# Swapping side chains on a minibinder for HypA

The target is the bacterial hydrogenase maturation factor HypA.

Target sequence: MKHAKVYFLQRYFKHPPGNVRMHELPVMKSILDIVLKQAAIHNVRSVRAVQLEVGLLSDLEAQWMQRYFDYLSRGTLAQEAELKIQWNPIVFRCQECGKSFEAERKMLPDVACPACGRKHLSLVSGREYRIRNLEVE

Starting binder sequence: MKSRDDMTEEEIDEFIDEELEDLEEYAEENGMSDEEKEEFRDIIEDFRDFLKEERRERAARNQ

Nothing here is measured in a lab: every structure and every outcome is a computed prediction.

## 1. E19F

E19, on the binder's first helix, hydrogen-bonds to the target's H23 and Y68, close to the like charge of E24. What does E19F do to affinity?

It lowers predicted affinity sharply, and no reliable pose emerges. Phenylalanine removes the charge conflict, but probably sets a bulky ring where the target offers polar partners.

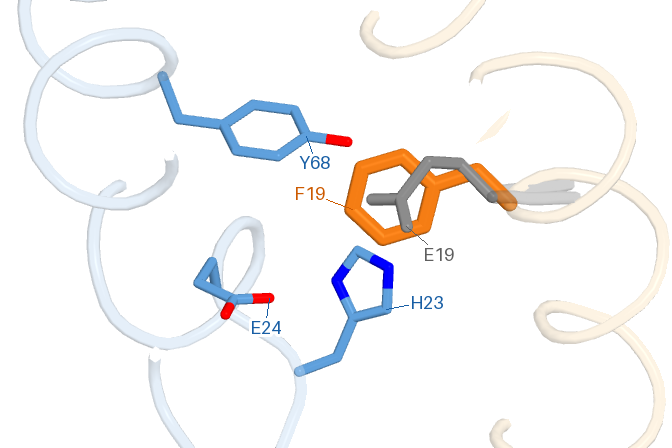
E19F, laid onto the parent's pose near H23, E24 and Y68, with the old side chain gray, the new one orange and target residues blue. Each close-up shows one of several predicted models, with close polar atoms joined by dashes; the text goes by what most predictions agree on, which may be fewer bonds.

## 2. Y26Q

Further along that helix, Y26 rests against the target's R21, H23 and P26. Could Y26Q boost binding?

No, predicted binding falls, and the binder's placement becomes uncertain. Glutamine likely cannot replace the broad, flat surface of the ring.

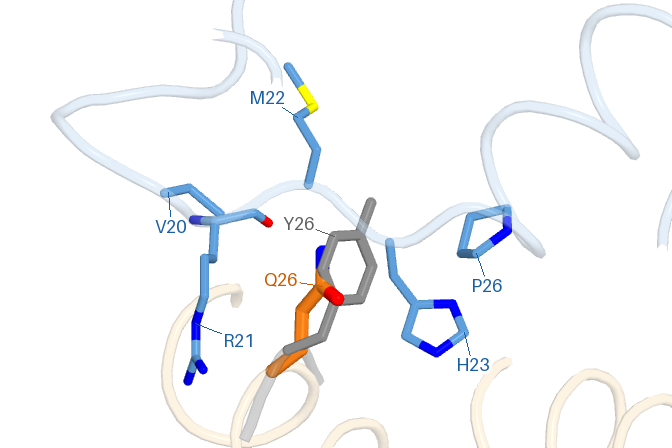
Y26Q, laid onto the parent's pose beside the target's R21, H23 and P26.

## 3. F15L + Y26E + F50L + L51D

Besides Y26, this mutant changes F15, which touches the target's W64, and two residues on the second helix: F50, against D70, Y71 and R74, and L51, against W64 and R67. Is the set likely to be harmful?

Yes, it is predicted to be very harmful, leaving no dependable pose. Losing three rings while adding two acids plausibly strips away packing, though no swap can be singled out.

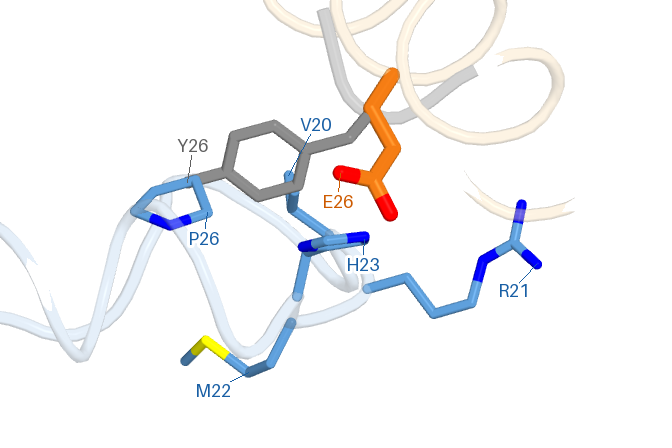
Y26E, laid onto the parent's pose among the target's V20, R21, M22, H23 and P26.

## 4. R4Q

R4, in the binder's opening loop, lies against the target's Q63 and R67, hydrogen-bonding to Q63 and, through backbone, to R67. Is R4Q beneficial, detrimental or neutral?

Neutral, by prediction, so the parent sequence stays. Q4 only grazes Q63, and the binder's E25 and E29 lose their polar links to the target's R21. These contacts apparently contribute little.

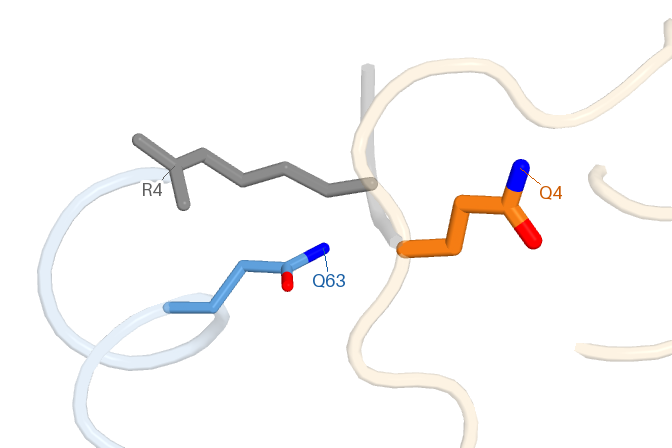
R4Q near the target's Q63, with the parent laid onto the new pose.

## 5. F40R

F40, on the second helix, covers the target's L25, P26 and K29. How does F40R affect affinity?

Predicted affinity drops steeply, with no trustworthy pose. Arginine probably suffers twice, bringing a charge onto a greasy patch and placing it near the positive K29.

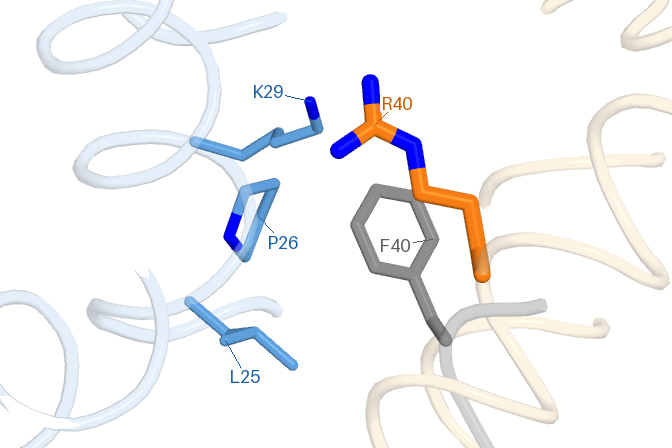
F40R beside the target's L25, P26 and K29.

## 6. F15Y + E25L + F47W + E54A

F15 touches the target's W64, and F47 nestles among W64, R67, Y68 and Y71. The binder's E25 and E54 form salt bridges with R21 and R67, respectively. Could these swaps strengthen binding?

No, computed binding is far weaker, and the pose is unresolved. Crowding at position 47 or the loss of salt bridges could be responsible; this mutant cannot separate them.

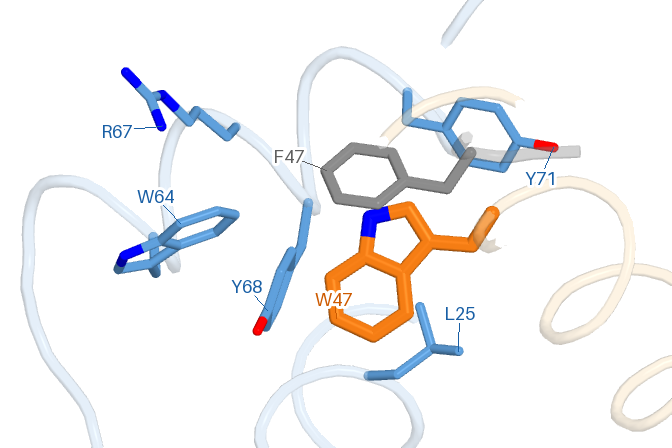
F47W among the target's L25, W64, R67, Y68 and Y71.

## 7. F50W

F50 lies across the target's D70, Y71 and R74. Is F50W likely to hurt binding?

No, it is predicted to help, and this mutant becomes the parent sequence. W50 keeps the same partners, although the binder's R4 lets go of Q63. The larger ring probably covers Y71 and the R74 side chain more fully.

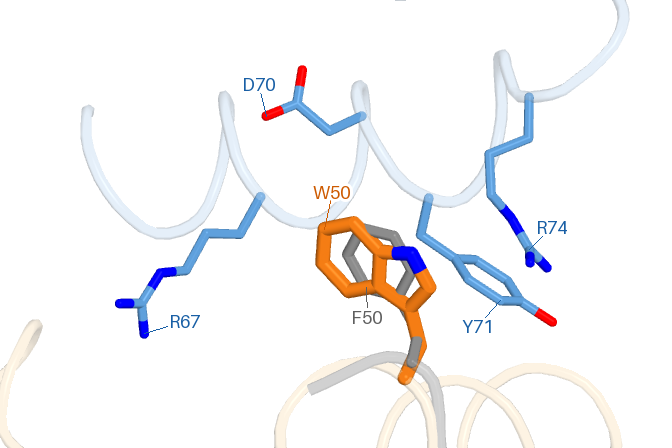
F50W with the target's R67, D70, Y71 and R74.

## 8. F47I

One helical turn away, F47 sits among the target's W64, R67, Y68 and Y71. Would you call F47I beneficial, detrimental or neutral?

Detrimental in the prediction, which no longer settles on a pose. Isoleucine is hydrophobic too, but its short, branched shape likely fits this aromatic cluster poorly.

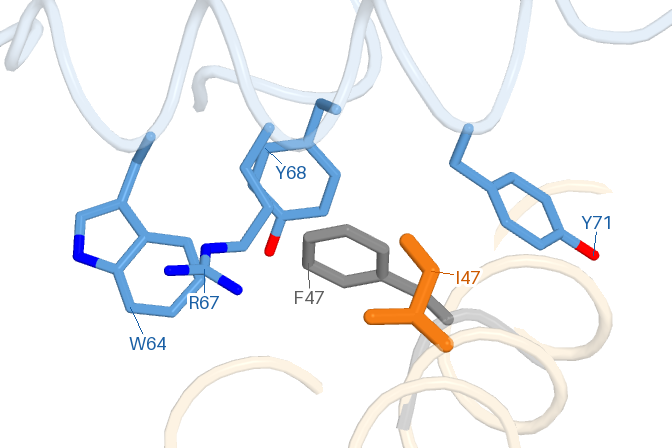
F47I amid the target's W64, R67, Y68 and Y71.

## 9. S3H

The binder's S3, in the opening loop, has no lasting contact with the target. What does S3H do to affinity?

Nothing meaningful; predicted affinity holds steady and the swap is dropped. H3 merely brushes the target's Q63, probably too lightly to matter.

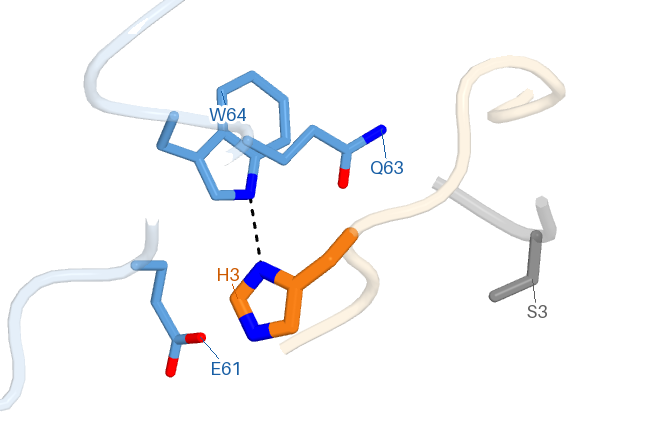
S3H near the target's E61, Q63 and W64, with the parent laid onto the new pose.

## 10. L51Y

In the parent sequence, L51 now only skims the target's W64 and R67. Could L51Y improve binding?

No, predicted binding stays level, and leucine remains. Y51 leans on R67 and hydrogen-bonds to it, yet brings no gain, perhaps because that bond simply replaces one to water.

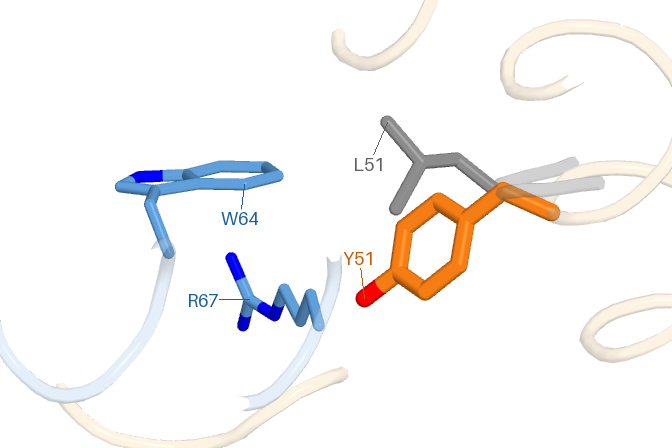
L51Y beside the target's W64 and R67.

## 11. R4W

R4 retains just a backbone hydrogen bond with the target's R67. Is R4W likely to be harmful?

No, the predicted benefit is large, and the parent sequence now carries W4 and W50. W4 presses against the target's W64 and R67 and makes a backbone hydrogen bond with Q63. The binder's M1 reaches E61, while K2 and E19 gain backbone bonds with Q63 and H23, respectively; I43 leaves K29. The big ring likely anchors the loop through packing that neither arginine nor glutamine supplies.

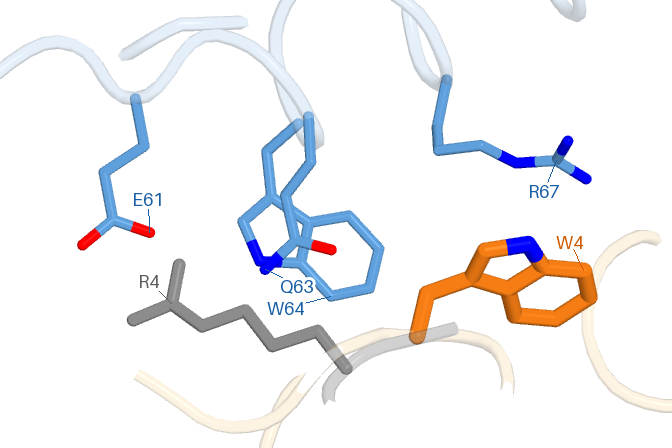
R4W with the target's E61, Q63, W64 and R67.

## 12. L23I + Y26R + E29L + N30Y

On the first helix, Y26 rests on the target's H23 and P26, which L23 grazes. E29 touches V20, and N30 brushes P16. Is this combination beneficial, detrimental or neutral?

Strongly detrimental, as computed. I23 meets H23, L29 keeps V20, and R26 shifts to V20 and R21. Both R26 and Y30 hydrogen-bond to the R21 backbone, while the binder's E19 loses its backbone bond with H23. Trading the Y26 ring for a positive charge beside R21 is a plausible cause, though it is not isolated.

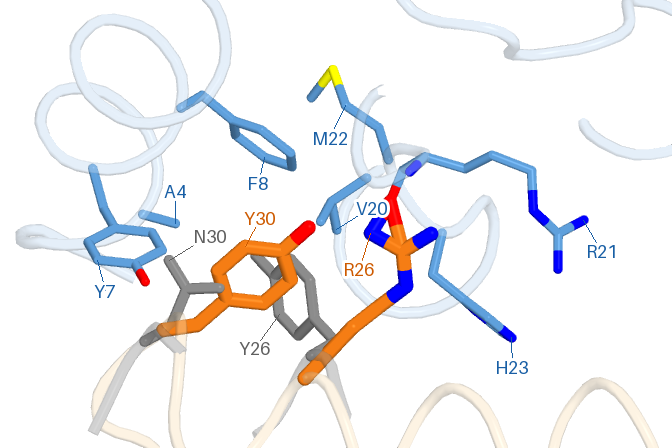
Y26R and N30Y near the target's V20, R21, M22 and H23, with the parent laid onto the new pose.

## 13. F47W

F47 still contacts the target's W64, R67, Y68 and Y71. What does F47W do to affinity on its own?

It greatly lowers predicted affinity, and no convincing pose remains. Since isoleucine also loses here, the site seems to require phenylalanine's particular size and shape. This swap may well be enough to explain mutant 6.

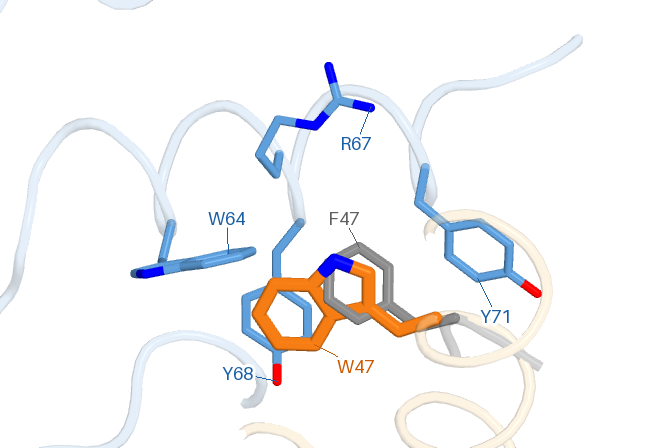
F47W, laid onto the parent's pose among the target's W64, R67, Y68 and Y71.

## 14. F15Y + E39Q + I44L + D49E

F15 touches the target's W64, and I44, on the second helix, touches L25. The binder's E39 and D49 have no stable partners on the target. Could these swaps boost binding?

Yes, predicted binding improves, and all four enter the parent sequence. Y15 stays on W64, L44 moves to Y68, and Q39 and E49 remain unengaged. The binder's E19 now packs against H23, and L23 against P26. A snugger fit may explain the gain, but no single swap can claim it.

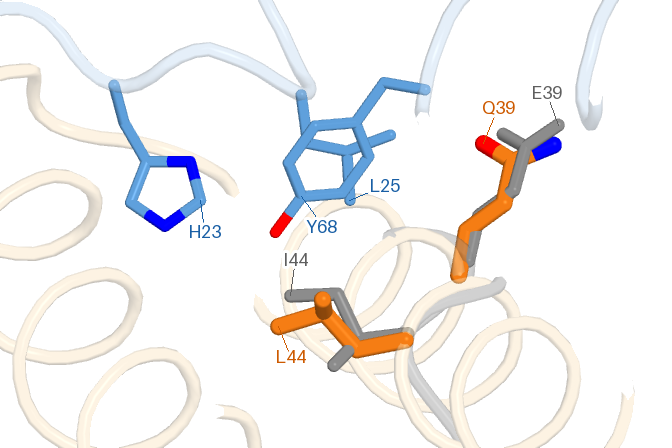
I44L and E39Q, shown with the target's H23, L25 and Y68.

## 15. W4E + Y15G + L23Y + F47A

The binder's W4, Y15 and F47 all contact the target's W64, among other partners, while L23 lies on H23 and P26. Is changing all four likely to do harm?

Yes, severe harm is predicted, with no credible pose. Removing three rings around W64 probably dismantles the core, and glycine may also loosen the helix. The effect of L23Y cannot be separated out.

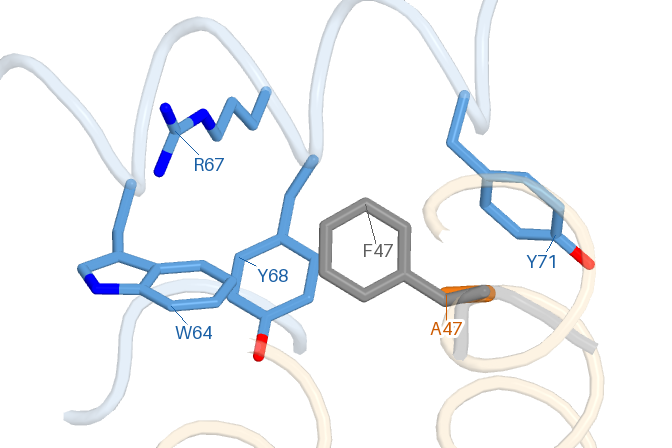
F47A among the target's W64, R67, Y68 and Y71.

## 16. E19Q

E19 lies against the target's H23 and hydrogen-bonds to it and to Y68, still close to the negative E24. Is E19Q beneficial, detrimental or neutral?

Predicted to be neutral, so glutamate stays. Q19 holds H23 through side-chain and backbone bonds, the binder's Y15 takes over bonding to Y68, and L23 slips off P26. Read alongside E19F, this suggests that a modestly sized polar group matters more than the charge.

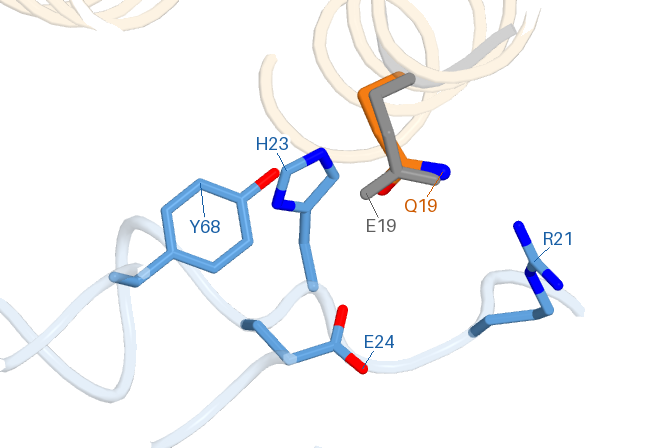
E19Q near the target's R21, H23, E24 and Y68.

## 17. F40L + I43L + F47K + L51K

Along the second helix, F40 covers the target's L25, P26 and K29, and I43 touches L25 and Y71. F47 fills the aromatic cluster, and L51 meets W64. What do these swaps do to affinity?

Predicted affinity falls a long way, and the binder sits differently. L40 contacts L25 and Y71, while L43 moves onto W64, R67 and Y68. K47 touches W64, hydrogen-bonds to Y68 and forms a salt bridge with E24; K51 pairs with E61. Together, the new charge pairs apparently cannot repay the lost hydrophobic fit.

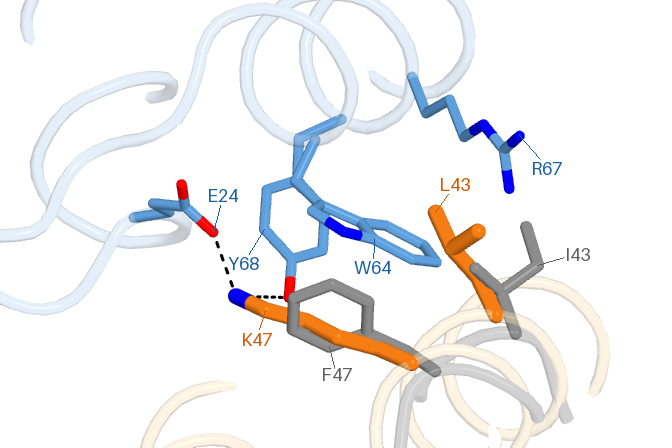
F47K and I43L with the target's E24, W64, R67 and Y68, the parent laid onto the new pose.

## 18. Y26F + N30Y + F47Y + L51Q

Y26 now spans the target's V20 through H23 and P26, and N30 grazes P17 and V20. F47 occupies its cluster, with L51 against W64. Could this set strengthen binding?

No, predicted binding is much weaker. F26 loses V20 and R21, Y47 loses R67, and Q51 makes no lasting contact. Y30 reaches K14 and P16, bonding to the K14 backbone, while the binder's opening loop releases E61 and Q63. The swaps may jointly nudge the binder out of position, but their shares are unknown.

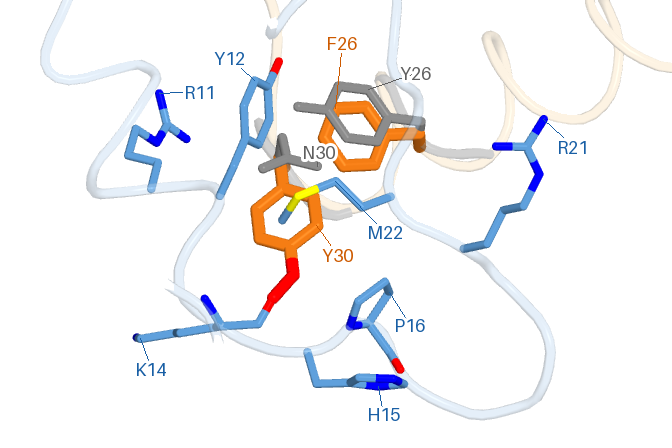
Y26F and N30Y near the target's K14, P16, R21 and M22, with the parent laid onto the new pose.

## What does HypA want from a binder?

The best design is mutant 14, carrying R4W + F15Y + E39Q + I44L + D49E + F50W. It has a confidently modelled interface and is predicted to bind far better than the start.

Final binder sequence: MKSWDDMTEEEIDEYIDEELEDLEEYAEENGMSDEEKEQFRDILEDFREWLKEERRERAARNQ

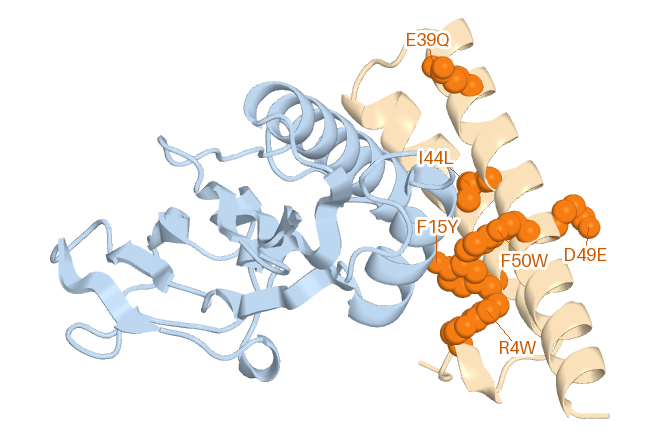
The final complex, with the target pale blue, the binder pale orange and side chains that differ from the start as orange spheres.

The predictions favor aromatic packing around the target's W64, R67, Y68 and Y71. Phenylalanine suits binder position 47 at the center, while tryptophan suits the flanks: position 4 against W64 and R67, and position 50 against D70, Y71 and R74. M7, Y15, I43, L44 and L51 supply supporting contacts.

Across the rest of the site, they favor tyrosine at binder position 26 along the target's V20 to H23 loop, phenylalanine at 40 over L25 and P26, and glutamate or glutamine at 19 beside H23.

They argue against resizing F47, replacing the Y26 ring with a polar chain, or putting arginine at 40 or phenylalanine at 19. Extra hydrogen bonds and salt bridges are no guarantee of better predicted binding, especially when they come at the expense of a well-fitted ring.